The target was an S26 family signal peptidase from Alphaproteobacteria, possibly a single domain of it.

Target sequence: MTYPWKTLSAAAVAVSFIAISMWIDPPPRLIWNASPSVPIGFYQVRIGYPVSRGDLAVVMPPPDMARFLDKGGYLPLGLPLLKRVAALPGQTVCRTGDMISIDGDAVALARNTDRLGRILPVWSGCRTLAADQLFFLNADREDSLDGRYFGPLPATTVTGRATPM

Starting binder, 80 residues: DLPEQARAYRRRMARLKRRVADAIAEIIDVILNNDEFDDDVQRRLAGLVIKLITLGIRYHRTKARLRKVLQEAKAEAPFQ

The two are predicted to dock like this:
């Protein structure tokens, strides 16, 4: 009679692999972008930060923002945003009416409503980014749901940096 | 309806997670409560391992389908 090392080893490997794959959710290294706010297609993701100004960040919205985005049909829960880092700690971002400025330079305009006529969030005033804050803005797109509406976000919302494949 | 499809896939994933947890618990119970691993115990353990793998595959297939539905919903979003 052989000792059951094969059976016990198979069980240990299967349990470990399945448990890890289902309960430990590692950040993806490759994502599909279906949002036209940046070019549609596959993006390679480098895990971690720091990010630099101009980098395309993989942003997981904070819980309240994530619920707002999901409820409004903007972004289902569990999907990230792909947004450019437009301002770093120490820079000052302002929203005056619809105009967004960074360090005094006008960079984008916010819209009042989405395509369905629903009111988009508004903030006002100026904020100098703390060490743990970033400002995300896809300035090339007028319909990007980004820092125009939400203001600065915690740097911890960034899970990685994306580059097109 | 894409939100209803997504909720259905999420519920199925939750059910599959519970079945996987139960299968893992049963595997552990078999290992801990048998002093000797005769042919009957080994066959039972192998069967549980196969069940575990099958459930894991179904979970990841369901997750892939959910991901596809979520990406379609993102593409239809009223603001980007």
């Amino acid at each position: 009679m052989t000792y059951p090392w094969k059976t016990l080893s198979a069980a240990a490997v299967a349990v470990s692999f399945i448990a890890i794959s289902m309960w430990i959710d590692p950040p993806p290294r490759l994502i599909w972008n279906a949002s036209p706010s940046v070019p549609i297609g596959f993006y390679q993701v480098r895990i971690g930060y720091p990010v630099s100004r101009g980098d395309l960040a993989v942003v997981m919205p904070p819980p309240d923002m994530a619920r707002f985005l999901d409820k409004g049909g903007y972004l289902p829960l569990g999907l990230p945003l792909l947004k450019r880092v437009a301002a770093l700690p120490g820079q000052t971002v302002c929203r005056t009416g619809d105009m967004i400025s960074i360090d005094g330079d006008a960079v984008a305009l916010a819209r009042n409503t989405d395509r369905l006529g629903r009111i988009l969030p508004v903030w006002s005033g100026c904020r100098t980014l703390a060490a743990d804050q970033l400002f995300f803005l896809n300035a090339d797109r007028e319909d990007s749901l980004d820092g125009r509406y939400f203001g600065p976000l915690p740097a911890t919302t960034v899970t990685g940096r994306a580059t097109p494949m | 309806d894409l939100p209803e499809q997504a909720r259905a896939y999420r519920r199925r994933m939750a059910r599959l997670k519970r079945r996987v947890a139960d299968a893992i618990a049963e595997i552990i119970d078999v290992i801990l409560n048998n002093d000797e691993f005769d042919d009957d115990v080994q066959r039972r353990l192998a069967g549980l391992v196969i069940k575990l793998i099958t459930l894991g595959i179904r979970y990841h297939r369901t997750k892939a389908r959910l991901r596809k539905v979520l990406q379609e919903a993102k593409a239809e979003a009223p603001f980007q």

The site had two parts. The binder's two helices lay against a largely hydrophobic target helix running from about Thr7 to Trp23. The end of the second helix and the tail beyond it met a region of mostly loops, including target Tyr74, Pro76, Arg115 and Asp143. All structures, and every gain, loss or lack of change described here, were computed rather than measured.

The first step, L70F, replaced a leucine in the binder's second helix that rested against target Pro76 and Leu79. Predicted binding was sharply reduced, and the variant could not be placed reliably. The rigid phenyl ring may have been too bulky for the space that leucine filled.

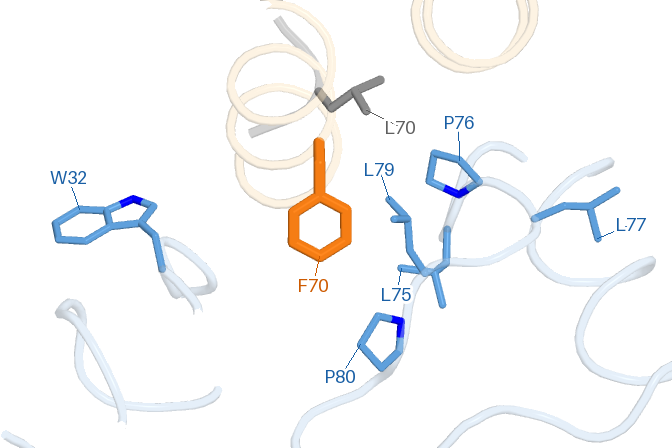
L70F near target Pro76 and Leu79, with the old side chain gray, the new one orange and target residues blue. These views use one predicted model apiece and draw its polar contacts as dashes; only those that persist from model to model count as bonds in the text.

Y59R exchanged a second-helix tyrosine that lay against target Met22. The modelled interaction got much weaker. Arginine still reached Met22, but binder Lys17 and Val20 lost target Trp23, and binder His60 lost its hydrogen bond to target Ser21. A flexible, charged side chain probably supported this greasy patch less well than a ring.

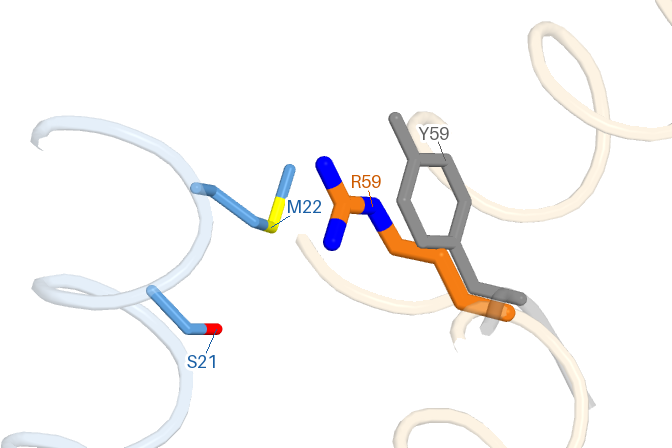
Y59R beside target Ser21 and Met22.

A75R altered an alanine late in the second helix that only grazed target Ala34. The mutation was predicted to be harmless but brought no gain. Arginine made equally little contact, suggesting that its extra length stayed clear of the interface.

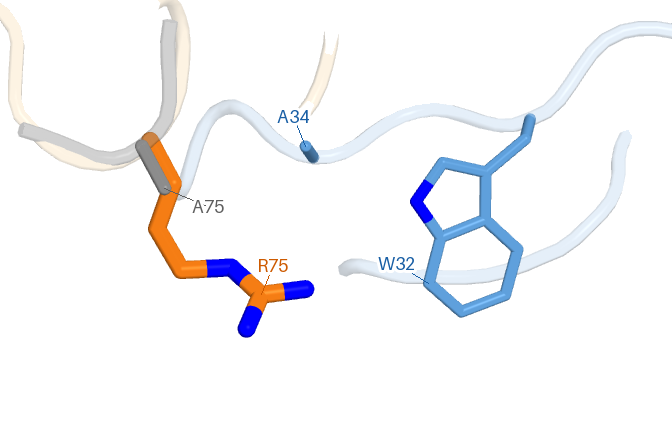
A75R with target Trp32 and Ala34.

F79I changed a tail phenylalanine that sat in a pocket formed by target Tyr74, Arg111, Asp114, Leu120, Asp143, Ser144, Leu145 and Tyr149. This variant underperformed badly in silico, and no dependable complex emerged. Isoleucine is hydrophobic too, but it is shorter and branches next to the backbone, so it may have fitted the pocket poorly.

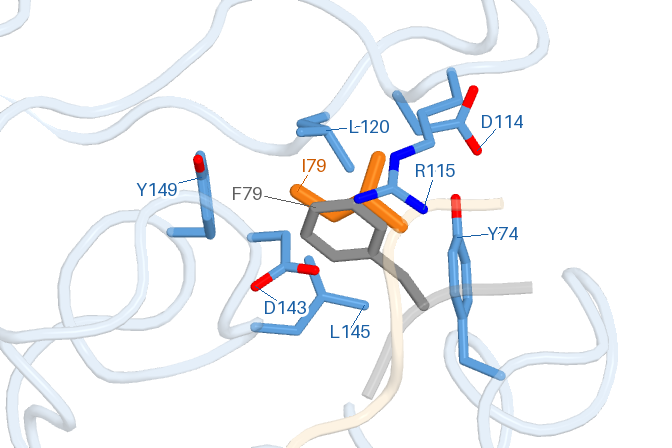
F79I among target Tyr74, Leu120, Leu145 and Tyr149.

In I27L+Q71Y, the first-helix isoleucine had touched target Val15, while the second-helix glutamine had lain against target Trp32 and hydrogen-bonded to its backbone. The pair was expected to hurt considerably. Leucine hardly reached Val15, and tyrosine kept the Trp32 contact without the hydrogen bond. Binder Gln42 and Leu45 also lost their contacts with target Thr7, and Gln42 with target Pro4. Either mutation could have been responsible.

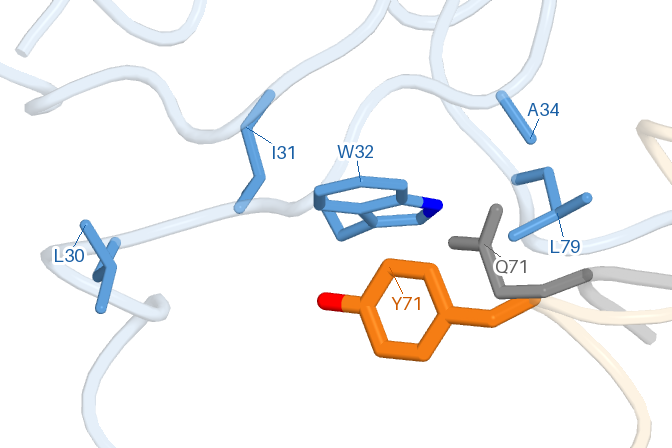
Q71Y near target Trp32, Ala34 and Leu79.

P78W replaced a tail proline that nestled against target Tyr74 and Leu116 and shared a backbone hydrogen bond with target Arg115. It was predicted to be very harmful, leaving the binder's position uncertain. Proline probably held the tail in a suitable shape, whereas tryptophan would both free the backbone and crowd the site.

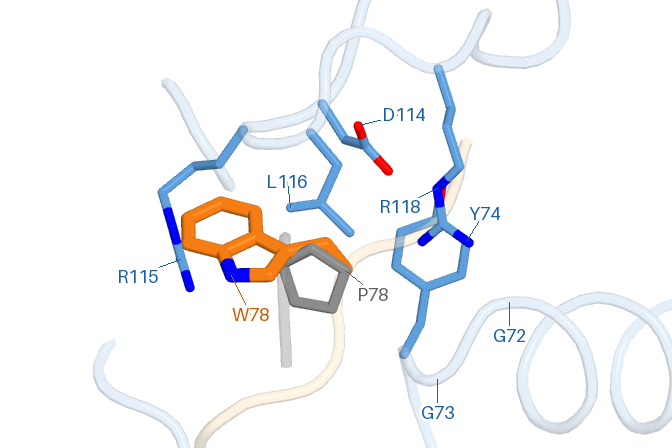
P78W, overlaid on the earlier design's pose, with target Tyr74, Arg115 and Leu116.

Y59W returned to the binder tyrosine beside target Met22. Predicted binding was essentially unchanged, and the tyrosine was retained. Tryptophan preserved the Met22 contact. Together with the arginine result, this suggested that an aromatic surface mattered more here than its exact size.

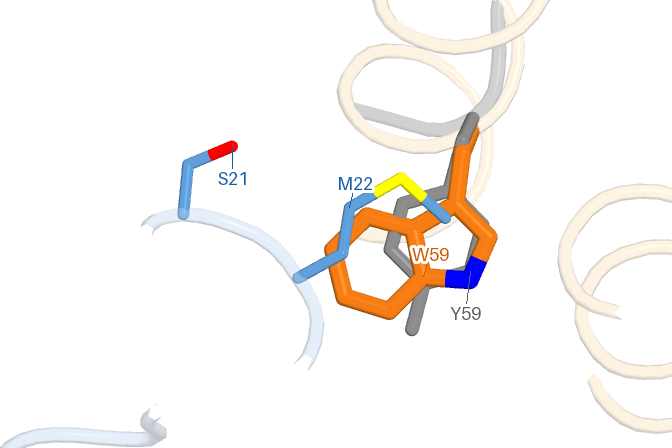
Y59W next to target Ser21 and Met22.

G56P substituted a glycine within the second helix that just brushed target Ile18 and Met22. The modelled interaction got weaker. Proline contacted target Ala19 and Met22, binder Val49 gained target Val15, and binder Tyr59 formed a hydrogen bond to the Met22 backbone. However, binder Ile24 and Ile27 lost Val15, and binder Gln42 lost target Pro4. Proline lacks the backbone NH that a helix relies on, and may have bent this one enough to shift the whole contact face.

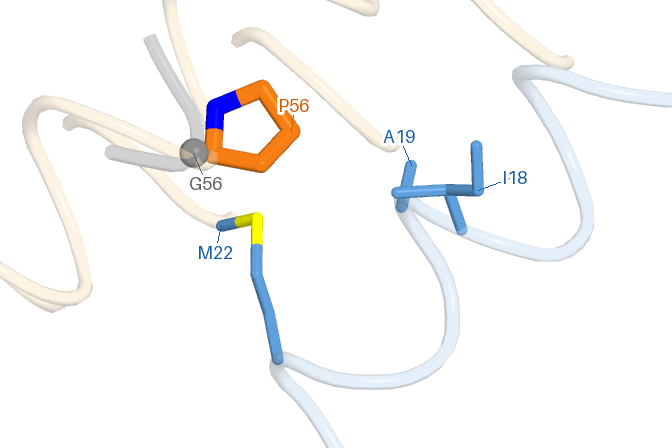
G56P facing target Ile18, Ala19 and Met22.

K17F+E76D changed a first-helix lysine that lay against target Met22 and Trp23 and hydrogen-bonded to the Met22 backbone, along with a second-helix glutamate that skimmed target Arg115. Predicted binding fell steeply, and no trustworthy arrangement was found. Phenylalanine cannot make lysine's side-chain hydrogen bond, and aspartate suits helices less well than glutamate, but the two effects could not be separated.

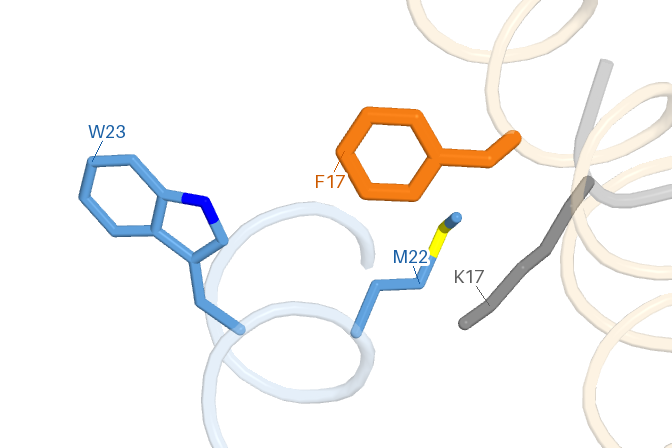
K17F alongside target Met22 and Trp23.

A73M lengthened a second-helix alanine that had only marginal contact with target Gly73 and Pro76. The variant outperformed the starting binder in silico and became the best design so far. Methionine settled against Pro76, its flexible, nonpolar chain probably covering surface that alanine was too short to reach.

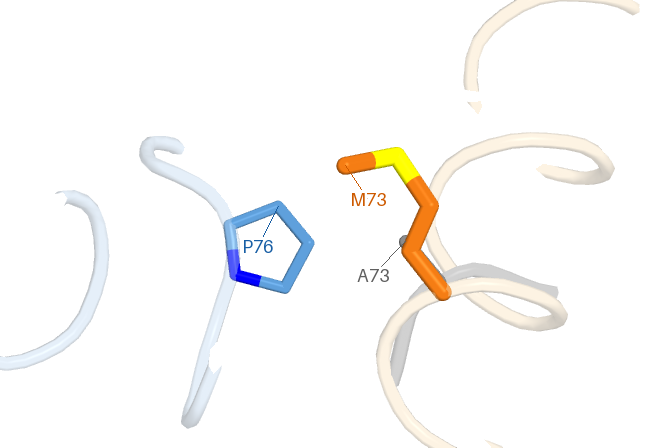
A73M beside target Pro76.

With binder Met73 carried forward, A77S modified a tail alanine that touched target Tyr74 and hydrogen-bonded through its backbone to target Arg115. The mutation was expected to hurt and was not kept. Serine preserved both interactions and added a hydrogen bond to the Tyr74 backbone, so the contacts did not explain the decline. Stripping water from the hydroxyl may have cost more than the new bond returned.

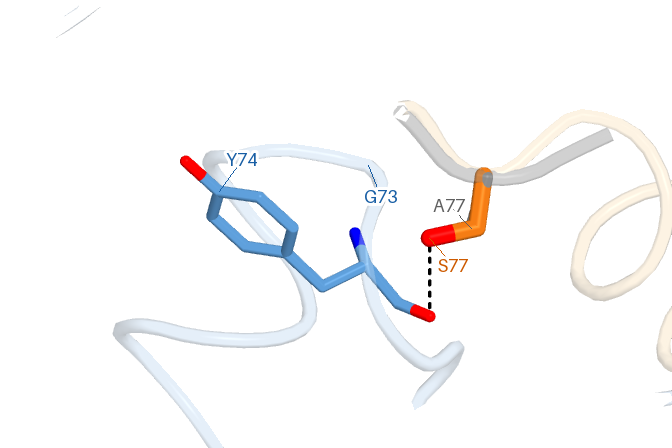
A77S with target Gly73 and Tyr74.

K17E+V20K altered neighboring first-helix residues that both leaned on target Met22 and Trp23, the lysine also bonding to the Met22 backbone. The variant fell far short of the best design so far in silico. Glutamate made no lasting contact, and the new lysine reached only Met22. Binder Ala21, Ile24 and Leu52 lost target Trp23, Val15 and Ala14, respectively. The new charges probably suited this hydrophobic surface poorly, though neither mutation was tested alone.

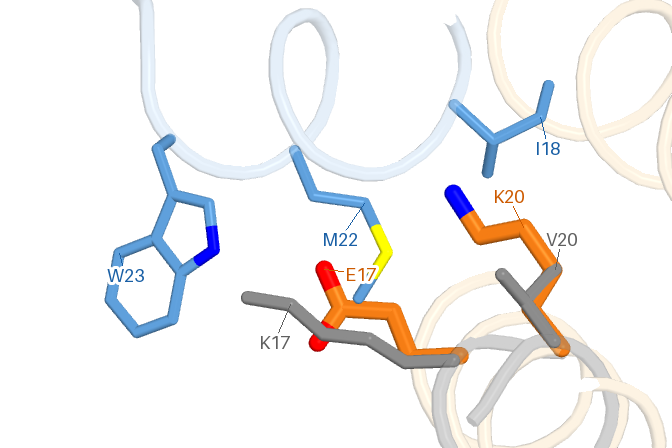
K17E+V20K near target Ile18, Met22 and Trp23.

L70I+F79V changed the binder leucine against target Pro76 and Leu79 and the binder phenylalanine in the tail's pocket. The combination was predicted to be highly harmful, and the binder could not be positioned with any certainty. Valine shares isoleucine's early branch and is shorter still, so the result echoed F79I, but L70I may also have contributed.

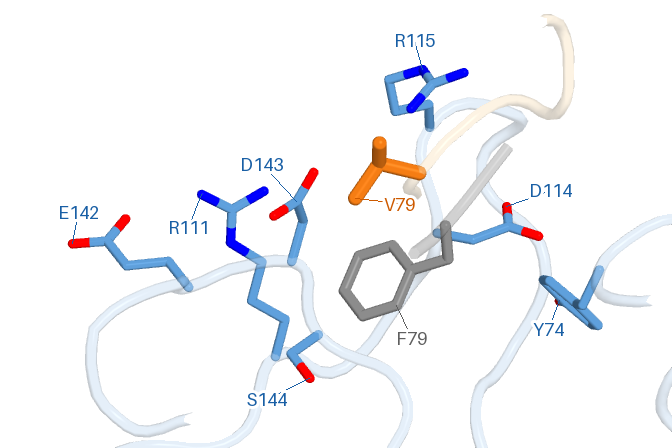
F79V, overlaid on the earlier design's pose, with target Tyr74, Arg111, Asp114 and Asp143.

Y59F+F79M removed the hydroxyl from the binder tyrosine beside target Met22 and replaced that same pocket phenylalanine. Predicted binding was improved, and both mutations joined A73M in the best design so far. Binder Phe59 still touched Met22, and binder Met79 kept the pocket contacts except target Ser144. The backbones of binder Glu76 and Gln80 gained hydrogen bonds to target Arg115 and Ser37, respectively, while binder Lys17 lost its bond to Met22. Long, unbranched methionine may have entered the pocket as isoleucine and valine could not, letting the tail settle. Still, the gain could not be assigned to either mutation alone.

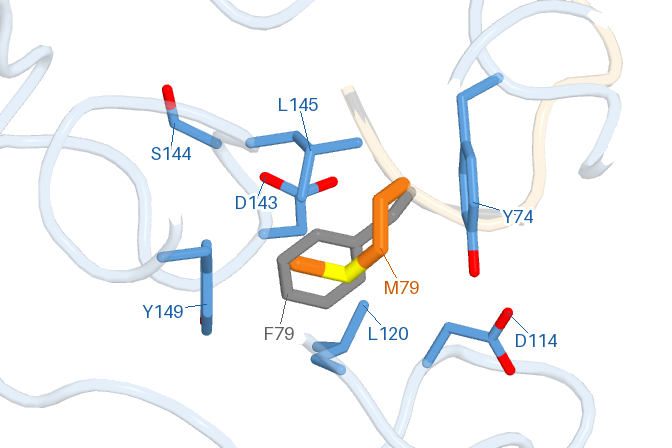
F79M among target Tyr74, Leu120, Asp143, Leu145 and Tyr149.

L32R replaced a first-helix leucine that had no persistent contact with the target. The modelled interaction stayed about the same, and the mutation was not adopted. Arginine likewise made no lasting contact, as expected for a position away from the interface.

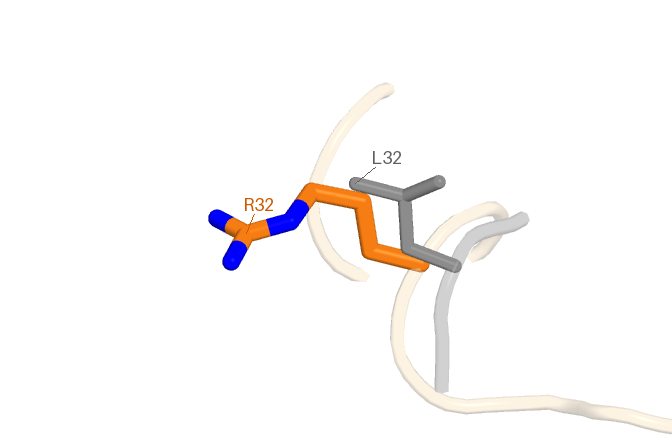
L32R, with no target residue near enough to be drawn.

The best design overall carried Y59F+A73M+F79M. It far outperformed the starting binder in silico, and its interface was predicted with confidence.

Final sequence: DLPEQARAYRRRMARLKRRVADAIAEIIDVILNNDEFDDDVQRRLAGLVIKLITLGIRFHRTKARLRKVLQEMKAEAPMQ

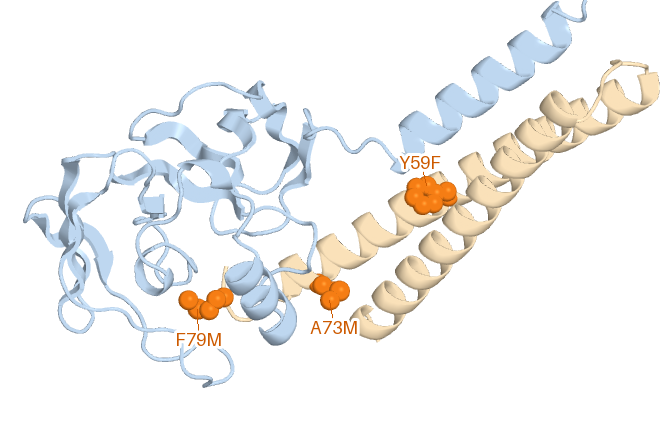
The final complex, with the target pale blue, the binder pale orange and the side chains that differ from the start as orange spheres.

Along the target's helix, the predictions favored an unbroken, mostly nonpolar binder face, including Val20, Ile24, Ile27 and Leu52, with lysine kept at position 17 and an aromatic ring at 59 against target Met22. Around target Pro76, they favored leucine at binder position 70 and methionine at 73, with binder Gln71 retained to hydrogen-bond to the backbone of target Trp32. In the binder's tail, they favored small, nonpolar Ala77, rigid Pro78 and a long hydrophobic side chain at 79, either methionine or phenylalanine, framed by backbone hydrogen bonds to target Arg115 and Asp143.

The predictions disfavored new charges near target Met22 and Trp23 and, in the binder, proline at position 56, large rings at 70 or 78, serine at 77 and short, branched side chains at 79. Binder positions 32 and 75 tolerated arginine without predicted benefit.